Engineer: The binder, an antibody Fv, covers a mostly helical surface of a tetratricopeptide repeat protein from an unclassified Marinobacter.

Target sequence: MEAAAGDAEAQTDLALLFLDADKPDLGLHWLTLAADQGHPDAMHHLSKLYIQGSGTPQNDSLGLMWLAKAAALGHVIAGEQVTALTRFRKA

Starting design: VH: QVQLQQWGAGLLKPSETLSLTCAVYGGSVSDDYWSWIRQPPGKGLEWIGEINHSEPPNYNPSLKSRVTISVDTSKNQFSLKLSSVTAADTAVYYCARSVRTESVSGIDNWGQGTLVTVSS VL: DVVMTQSPLSLPVTPGEPASISCRSSQSLLNSAELDALDWYLQKPGQSPQLLIYLASFRASGVPDRFSGSGSGTDFTLKISRVEAEDVGVYYCMQGTQLPLTFGQGTKVEIK

Backbone model:
């Protein structure tokens, strides 16, 4: 029950189990708790839920915000994704 | 915002060389990849090729032997030449800005289009 | 070359109703950056194509939120939640994973 005790890695692992079980609303809950603690993998997963509208209404702005935070903390895949998205944006 | 304006001769005879020019406004031709796409009347889209100022161009293999894409940095323009045209080359031709990264390629801005008709 | 296949090729719609367009690729479009390099374009009558959706699900600037893209890998969908008269034209998907860039055949959306 390390997730309930606030361990961000455990919260992320639990969220992924909920996503695998097709329960994205519960996945969103646990990912949000881990991301608020600065866990880069949780931020990256959370960004995907917002962008896809999975477990939450689609929200590209909020998804991109979490993606940029993950990238700023050195998350490699998030960094590559931010680069591609920035190239499609104008000005 | 980048804007593209294109021009060139719209009526050709078989065996002539198609030549089109695209001017870039609101940006520099040196900064991005630039592409040409064509659309035969009533049909779909075909990517012809792309160029970046600093690199060799990339061409669709279906057209590679007849296609040349060039950049003129002093005029902030890029151009398309397609040699030995036939009626099958009749299409609307578009210049465009390519989005290019290590992992993706796409097209985000399109010129107004130029109809090129190859007569018989 | 990556072959892009759209269905339906013709889609008559009633204004106010939803519409859905399918695009399938002969190869996965999911790249090493975990991005699906699939873009959607709308070509309105007499106009150049315009970018609607990039990277499967991101709306281009100025595109209304009634347009949404979804899917991953080889199967992708463009949805219009409530079709308006200004949405008529031909919709194309395009893959951006490898050269040559290739387009679907187009889906003509028109008011019935």
């Amino acid at each position: 029950m390390e997730a309930a005790a606030g361990d961000a890695e455990a919260q992320t692992d639990l969220a992924l189990l909920f996503l695998d079980a097709d329960k994205p609303d519960l996945g969103l809950h646990w990912l949000t708790l881990a991301a608020d603690q600065g866990h880069p993998d949780a931020m990256h997963h959370l960004s995907k839920l917002y962008i896809q509208g999975s477990g939450t209404p689609q929200n590209d702005s909020l998804g991109l915000m979490w993606l940029a935070k993950a990238a700023a903390l050195g998350h490699v895949i998030a960094g590559e994704q931010v680069t591609a998205l920035t190239r499609f944006r104008k000005a | 915002q980048v804007q593209l304006q294109q021009w060139g001769a719209g009526l050709l005879k078989p065996s002539e060389t198609l030549s089109l020019t695209c001017a870039v406004y609101g940006g520099s031709v040196s900064d991005d990849y630039w592409s040409w796409i064509r659309q035969p009347p009533g049909k779909g889209l075909e990517w012809i090729g792309e160029i970046n100022h600093s690199e060799p161009p990339n061409y669709n293999p279906s057209l590679k032997s007849r296609v040349t894409i060039s950049v003129d940095t002093s005029k902030n323009q890029f151009s398309l030449k397609l040699s030995s045209v036939t009626a099958a080359d009749t299409a609307v031709y578009y210049c465009a800005r390519s989005v290019r990264t290590e992992s993706v390629s796409g097209i985000d801005n399109w010129g107004q289009g130029t109809l090129v008709t190859v007569s018989s | 070359d990556v072959v892009m296949t759209q269905s339906p090729l013709s889609l008559p719609v009633t204004p106010g109703e939803p519409a859905s367009i399918s695009c399938r690729s002969s190869q996965s479009l999911l790249n090493s950056a975990e991005l699906d390099a699939l873009d959607w374009y709308l070509q309105k009558p007499g106009q150049s194509p315009q970018l609607l959706i990039y990277l499967a699900s991101f709306r281009a600037s100025g595109v209304p939120d009634r347009f949404s893209g979804s899917g991953s890998g080889t199967d992708f969908t463009l949805k219009i939640s409530r079709v308006e008269a200004e949405d008529v034209g031909v919709y194309y998907c395009m893959q951006g994973t490898q050269l040559p860039l290739t387009f679907g055949q187009g889906t003509k959306v028109e008011i019935k």

What meets that surface?

Analyst: Numbering is sequential along each chain, with HC for heavy and LC for light. The HC CDR3 lies against target Ala84, Arg87 and Phe88. The LC CDR1 meets target Lys48, Ile77, Glu80 and Gln81, while its CDR2 and nearby framework cover target Ile51, Leu64, Leu85 and Phe88. Every structure and outcome here is computed, not measured.

Engineer: HC Arg100 grazes target Arg87, and LC Leu55 rests on target Leu85 and Phe88. If we make HC Arg100→Asn/LC Leu55→Lys, do we lose affinity?

Analyst: Yes, predicted affinity falls sharply, and the mutant has no reliable placement. Lysine probably puts a charge against a hydrophobic patch, though either edit could be responsible.

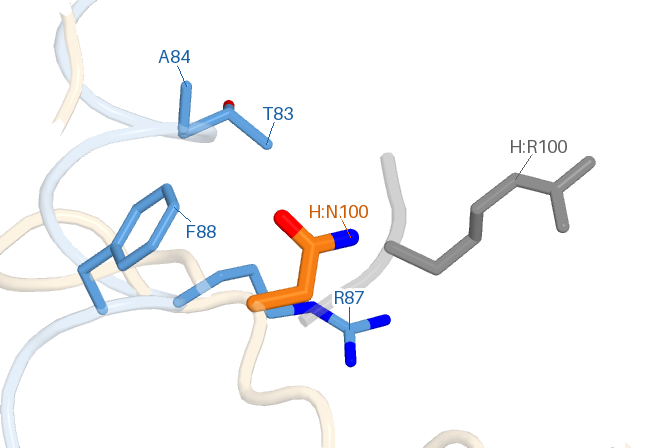
HC Arg100→Asn overlaid on the earlier pose near target Arg87 and Phe88, with the old side chain gray, the new orange and the target blue. Throughout, dashed lines are the polar contacts of just the one model drawn; the discussion ignores those that don't recur across predictions.

Engineer: LC Tyr54, in the framework, touches target Leu85 and Phe88; LC Phe58 covers target Ile51, Leu64 and Leu85. Rate LC Tyr54→Met/Phe58→Gln for binding.

Analyst: Very harmful, the predictions say. No dependable complex emerges. Replacing both rings with flexible chains may leave the hydrophobic surface poorly covered.

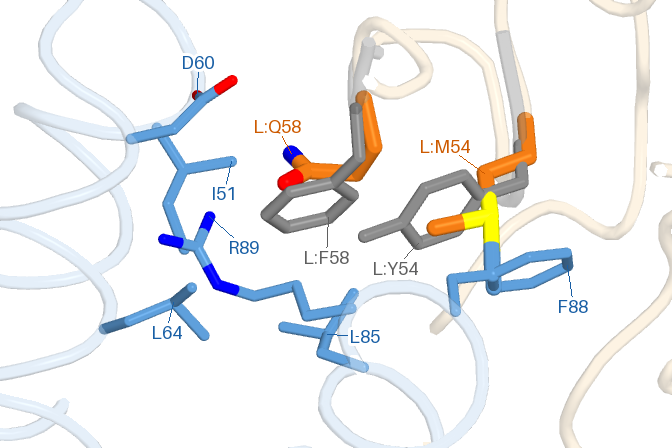
LC Tyr54→Met/Phe58→Gln with target Ile51, Leu64, Leu85 and Phe88.

Engineer: LC Leu35 leans on target Gln81. Is LC Leu35→Thr/Phe58→Met, which again replaces the ring over target Leu64, a gain-of-affinity change?

Analyst: No, it greatly reduces predicted affinity and leaves the binding position uncertain. Threonine may be too short to reach target Gln81, but methionine's share is unknown.

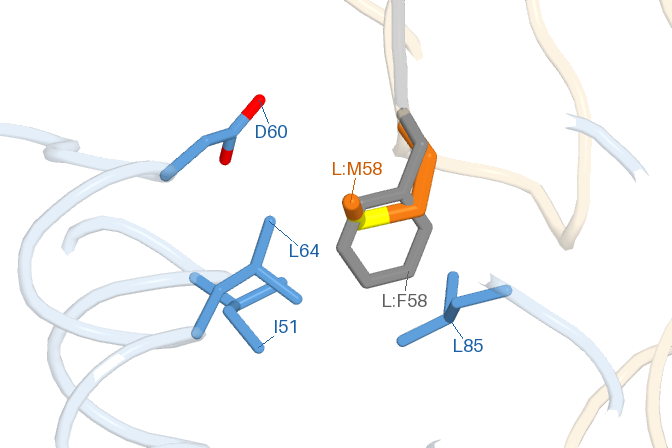
LC Phe58→Met overlaid on the earlier pose beside target Ile51, Leu64 and Leu85.

Engineer: HC Val99 touches target Arg87 and Phe88. LC Glu34 forms a salt bridge with target Lys48, touches target Ile77 and has a backbone hydrogen bond with target Gln81. Does HC Val99→Ser/LC Glu34→Leu cost affinity?

Analyst: Yes, heavily in the prediction, which offers no trustworthy arrangement. Serine has less nonpolar surface and leucine cannot pair with lysine, so both may contribute.

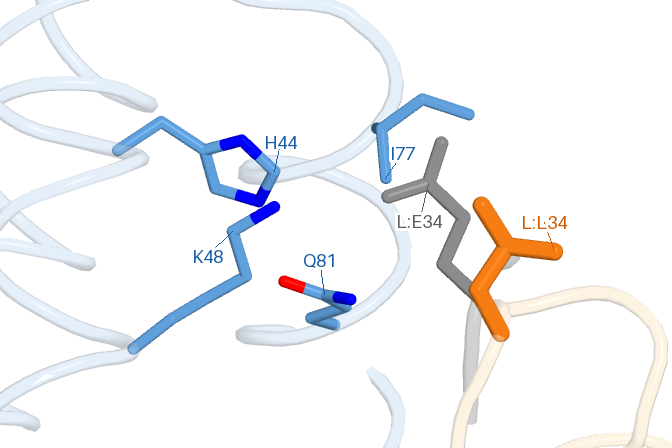
LC Glu34→Leu with target His44, Lys48, Ile77 and Gln81.

Engineer: HC Gly106 just brushes target Phe88. Rate HC Gly106→Asn/LC Phe58→Tyr, which adds a hydroxyl to the ring over target Leu64.

Analyst: Neutral, by prediction. Tyrosine keeps the ring's contacts. HC Asn106, Thr101 and Val104 settle against target Phe88 as LC Asp39 and Leu51 leave it, and LC Arg59 hydrogen-bonds to target Gln58. The changes seem to cancel, and we keep the starting design.

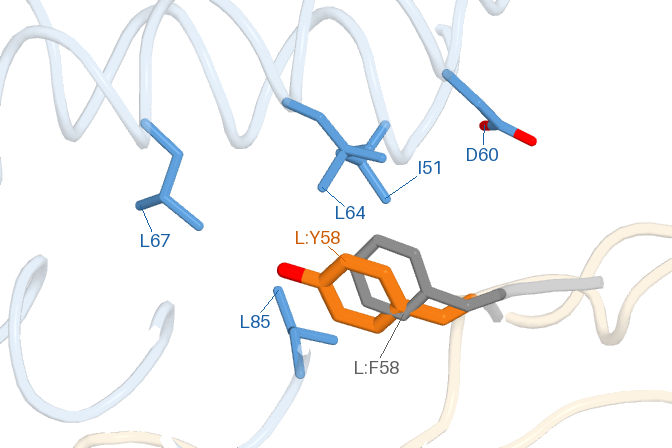
LC Phe58→Tyr with target Ile51, Asp60, Leu64 and Leu85.

Engineer: HC Asp32 has no steady partner, and LC Arg59 skims target Gln58 and Asp60. Does HC Asp32→Trp/LC Arg59→Gln gain affinity?

Analyst: No, predicted affinity is about unchanged, so neither edit is kept. Tryptophan lies against target Arg87 and Lys90, and glutamine skims target Asp60, but LC Tyr54 loses target Leu85. Extra contact at the rim apparently need not help.

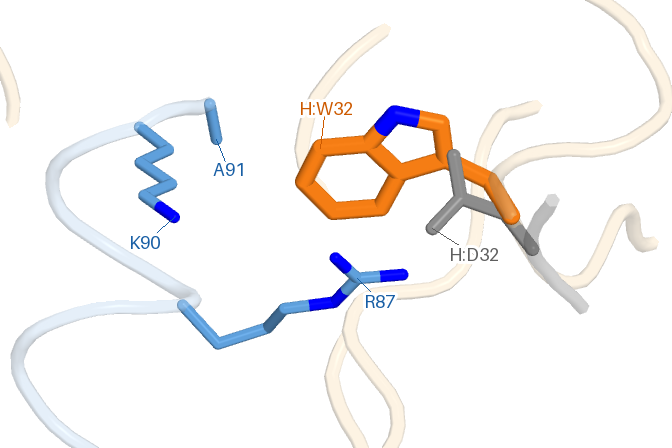
HC Asp32→Trp with target Arg87, Lys90 and Ala91.

Engineer: Return to HC Gly106, near target Phe88, and LC Leu35, on target Gln81. With HC Gly106→Leu/LC Leu35→Val, do we lose affinity?

Analyst: Yes, a great deal is predicted lost, and no convincing complex forms. Both mutants that shorten LC Leu35 fare badly, suggesting its reach matters, although leucine at HC 106 could also crowd the interface.

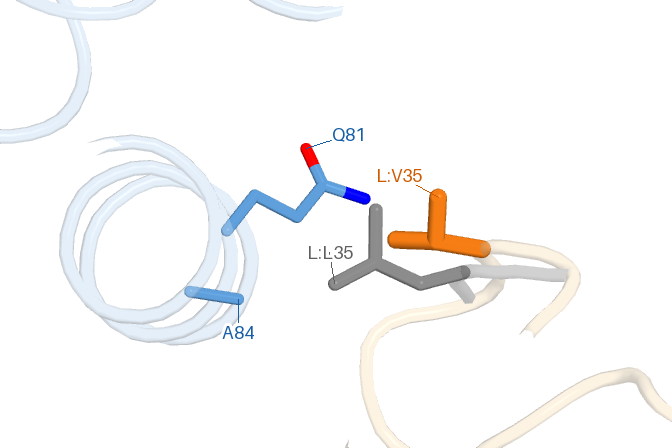
LC Leu35→Val overlaid on the earlier pose beside target Gln81 and Ala84.

Engineer: HC Glu102 has no steady contact, and LC Ser57 only grazes target Ile51, Gln58 and Asp60. Rate HC Glu102→Lys/LC Ser57→Tyr.

Analyst: Beneficial, the predictions say, and this becomes the best design so far. Tyrosine lies against target Ile51 and Gln52, while lysine finds no partner. The ring plausibly covers surface that serine cannot, though the charge reversal may also count.

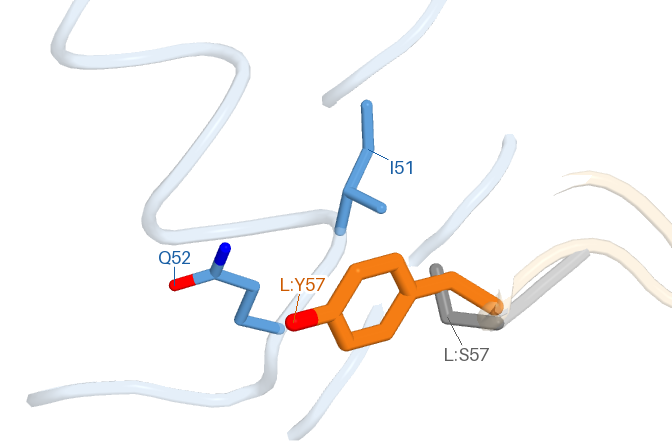
LC Ser57→Tyr with target Ile51 and Gln52.

Engineer: In that design, LC Arg59 forms a salt bridge with target Asp60. Is LC Arg59→Lys a gain-of-affinity substitution?

Analyst: No, computed affinity hardly moves, and arginine stays. Lysine only brushes target Gln58 and Asp60, so that bridge probably contributes little.

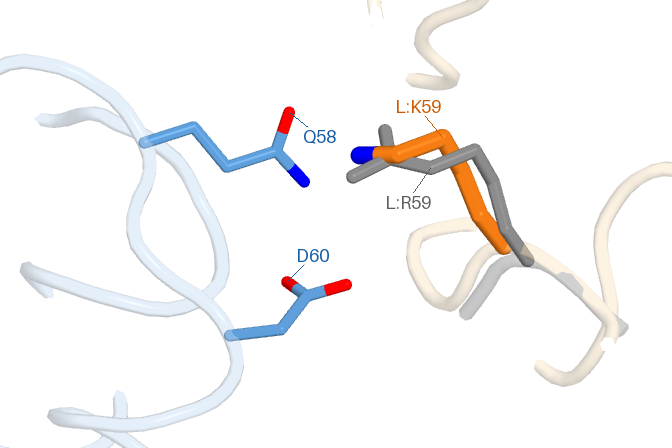
LC Arg59→Lys with target Gln58 and Asp60.

Engineer: HC Asp32 still lacks a partner, and HC Arg100 grazes target Arg87. If we make HC Asp32→Asn/Arg100→Lys, do we lose affinity?

Analyst: No, predicted affinity holds, but we adopt neither edit. Asparagine remains unengaged and lysine grazes the same residue, as might be expected of conservative swaps at the periphery.

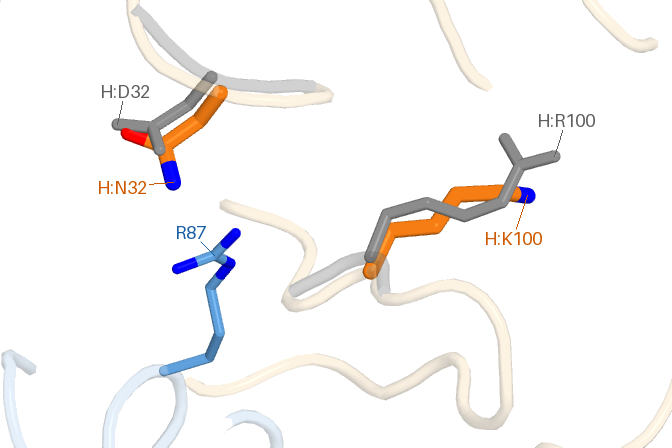
HC Asp32→Asn/Arg100→Lys with target Arg87.

Engineer: LC Ala33 has a backbone hydrogen bond with target Gln81, and LC Tyr57 touches target Ile51 and Gln52. Rate LC Ala33→Thr/Tyr57→Thr.

Analyst: Harmful, as modelled. LC Thr33 keeps its bond and reaches target Glu80, but LC Thr57 makes only glancing contacts. HC Thr101 also leaves target Arg87, and LC Glu34 loses its bond to target Gln81. Removing the ring is the likelier cause.

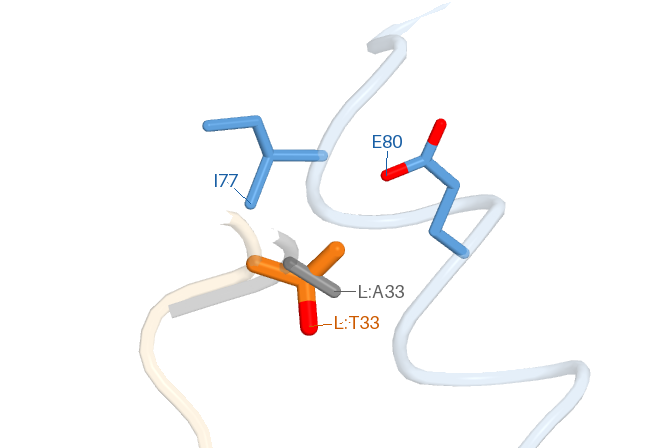
LC Ala33→Thr with target Ile77 and Glu80.

Engineer: HC Arg100 skims target Arg87, and HC Asp108 skims target Arg87 and Phe88. Does HC Arg100→Glu/Asp108→Trp gain affinity?

Analyst: No, predicted affinity drops steeply, with no credible placement. Such faint contacts don't explain it. Charge reversal or tryptophan's bulk may distort the HC CDR3.

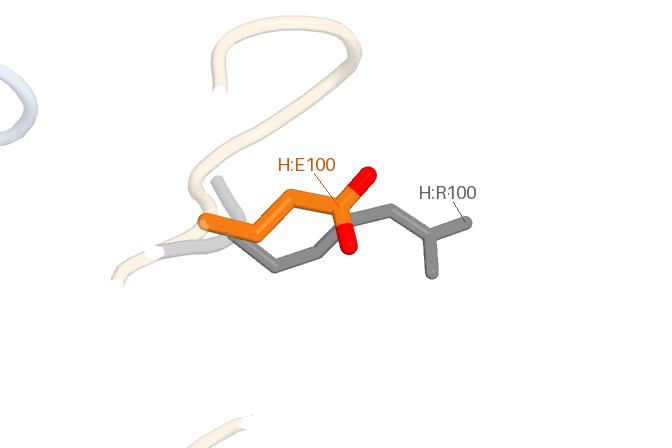
HC Arg100→Glu overlaid on the earlier pose, with no target residue close enough to draw.

Engineer: LC Glu34 still meets target Lys48, Ile77 and Gln81, and LC Phe58 covers target Ile51, Leu64 and Leu85. Does LC Glu34→Asp/Phe58→Leu cost affinity?

Analyst: Yes, the predicted loss is large. Aspartate keeps the salt bridge and backbone bond but loses target Ile77. Leucine trades target Leu64 for Asp60, and LC Asp39 leaves target Phe88. Preserving charge and hydrophobicity seems insufficient when shape changes.

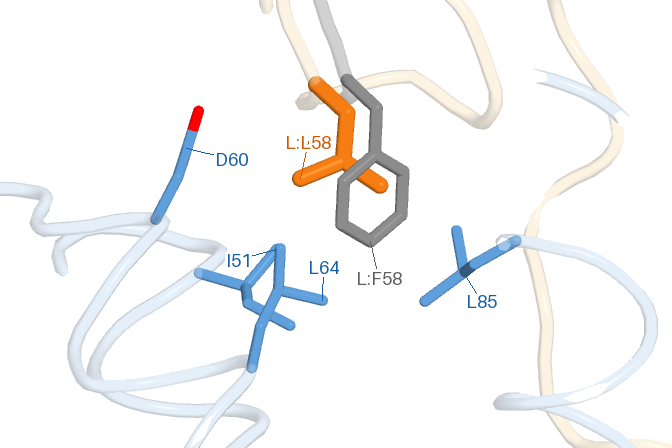
LC Phe58→Leu with target Ile51, Asp60, Leu64 and Leu85.

Engineer: Take LC Ala33, bonded to target Gln81, and that same LC Phe58 on its hydrophobic patch. Rate LC Ala33→Val/Phe58→Ser.

Analyst: Beneficial, by prediction, making this the best design so far. Valine keeps the backbone bond and touches target Glu80. Serine gives up the patch and hydrogen-bonds to target Asp60. So the ring is dispensable here, perhaps because a short hydroxyl suits that carboxylate, though valine may share the credit.

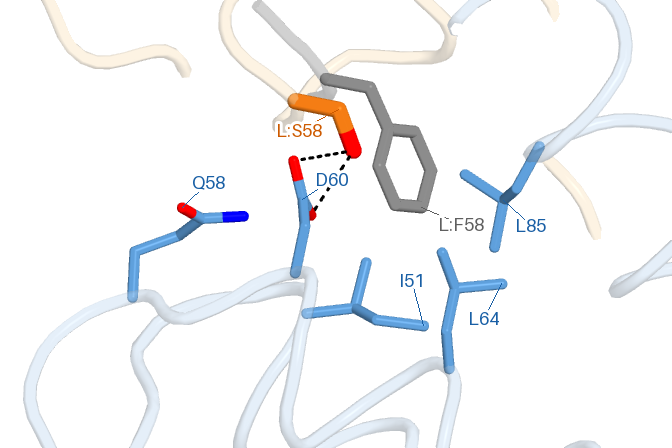
LC Phe58→Ser with target Ile51, Asp60, Leu64 and Leu85.

Engineer: HC Arg97 brushes target Ala91, and HC Ser103 has no steady contact. Is HC Arg97→Gln/Ser103→Thr a gain-of-affinity change?

Analyst: Yes, predicted affinity improves, and we carry both forward. Glutamine grazes target Arg87, and threonine grazes target Glu80 and Ala84. HC Ser98 gains a backbone hydrogen bond with target Arg87, while HC Thr101 leaves target Ala84. Removing a positive charge near target Arg87 and Lys90 may ease the loop's approach.

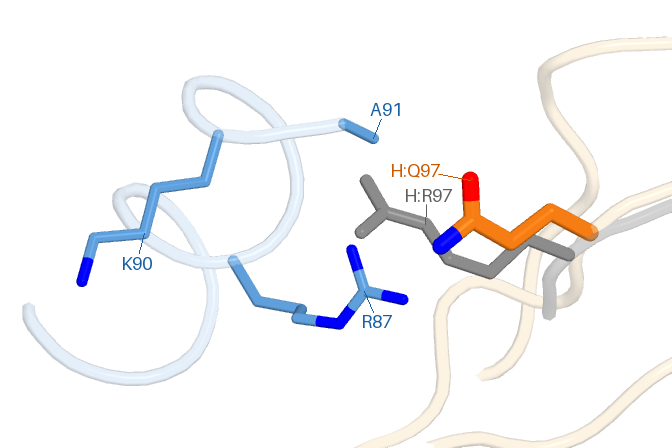
HC Arg97→Gln with target Arg87, Lys90 and Ala91.

Engineer: HC Val104 now rests on target Ala84 and Phe88, while LC Glu34 only skims target His44, Lys48, Ile77 and Gln81. With HC Val104→Leu/LC Glu34→Leu, do we lose affinity?

Analyst: Yes, predicted affinity falls. HC Leu104 keeps only target Phe88, and LC Leu34 drifts from target His44 and Lys48. HC Ser98, HC Asp108 and LC Leu55 also lose contacts. The longer HC side chain may shift the fit, or the missing charge may matter.

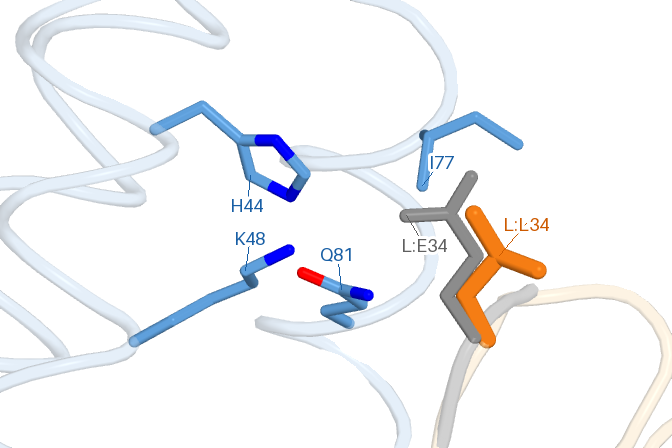
LC Glu34→Leu with target His44, Lys48, Ile77 and Gln81.

Engineer: LC Tyr54 touches target Phe88, and LC Arg59 brushes target Gln58 and Asp60. Rate LC Tyr54→Asp/Arg59→Leu.

Analyst: Very harmful, as modelled. LC Asp54 still touches target Phe88, and it and LC Asp39 form salt bridges with target Arg87, which loses its links to HC Asp32 and Ser98. Leucine only skims target Asp60. New charge pairs apparently cannot replace the ring and the earlier arrangement.

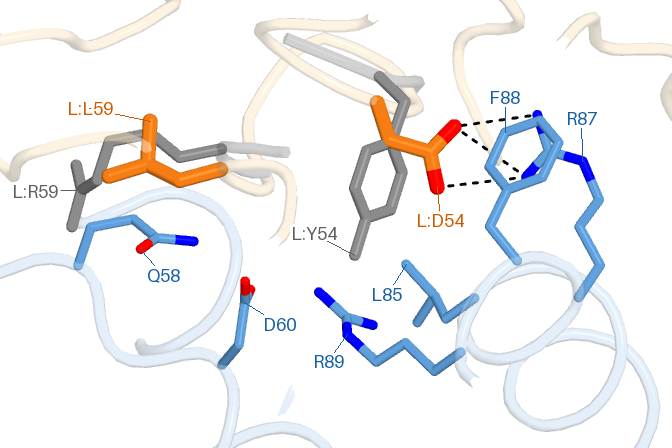
LC Tyr54→Asp/Arg59→Leu with target Asp60, Arg87 and Phe88.

Engineer: HC Asp108 now lies against target Ala91. Is HC Asp108→Gly a gain-of-affinity substitution?

Analyst: Yes, predicted affinity improves, and we keep it. Glycine scarcely reaches target Ala91, so contacts don't explain the gain. It may relieve crowding or let the loop settle.

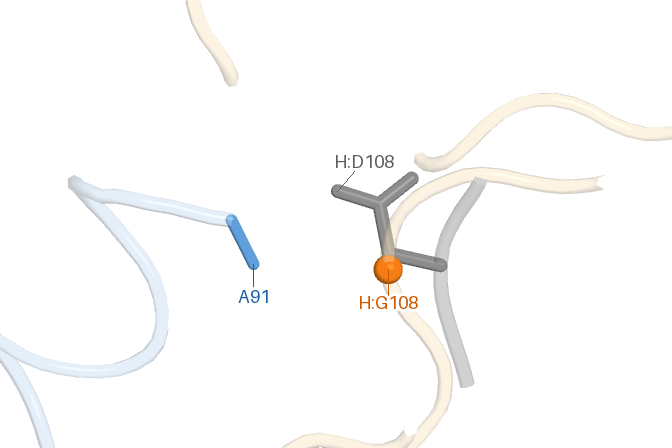
HC Asp108→Gly with target Ala91.

Engineer: Which design is best overall?

Analyst: That one, with a confidently modelled interface and far better predicted binding than the start. It carries HC Arg97→Gln/Glu102→Lys/Ser103→Thr/Asp108→Gly and LC Ala33→Val/Ser57→Tyr/Phe58→Ser.

Final design: VH: QVQLQQWGAGLLKPSETLSLTCAVYGGSVSDDYWSWIRQPPGKGLEWIGEINHSEPPNYNPSLKSRVTISVDTSKNQFSLKLSSVTAADTAVYYCAQSVRTKTVSGIGNWGQGTLVTVSS VL: DVVMTQSPLSLPVTPGEPASISCRSSQSLLNSVELDALDWYLQKPGQSPQLLIYLAYSRASGVPDRFSGSGSGTDFTLKISRVEAEDVGVYYCMQGTQLPLTFGQGTKVEIK

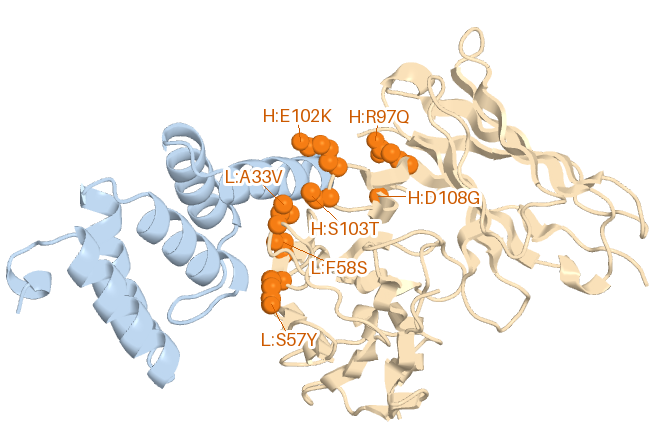
The final complex, with the target pale blue, the binder pale orange and the changed side chains as orange spheres.

Engineer: What does this target want from a binder?

Analyst: The predictions favor nonpolar and aromatic cover for target Ala84, Leu85 and Phe88, supplied by LC Leu51, Tyr54 and Leu55 and HC Val99 and Val104. Target Arg87 takes a salt bridge from HC Asp32, though that position tolerated change earlier, and contact from HC Thr101. Along target Glu80 and Gln81, they favor valine at LC 33 and leucine at LC 35, with LC Glu34 pairing with target Lys48. Target Ile51 and Gln52 suit a ring at LC 57, and target Asp60 a small hydrogen-bond donor at LC 58. HC 97 seems better uncharged, and HC 108 does best as glycine.

They argue against new charges at LC 54 or 55, shorter side chains at LC 34 or 35, medium-sized ones at LC 58, bulk at HC 108 and loss of the positive charge at HC 100. Those warnings come from paired edits, so each individual assignment remains an inference.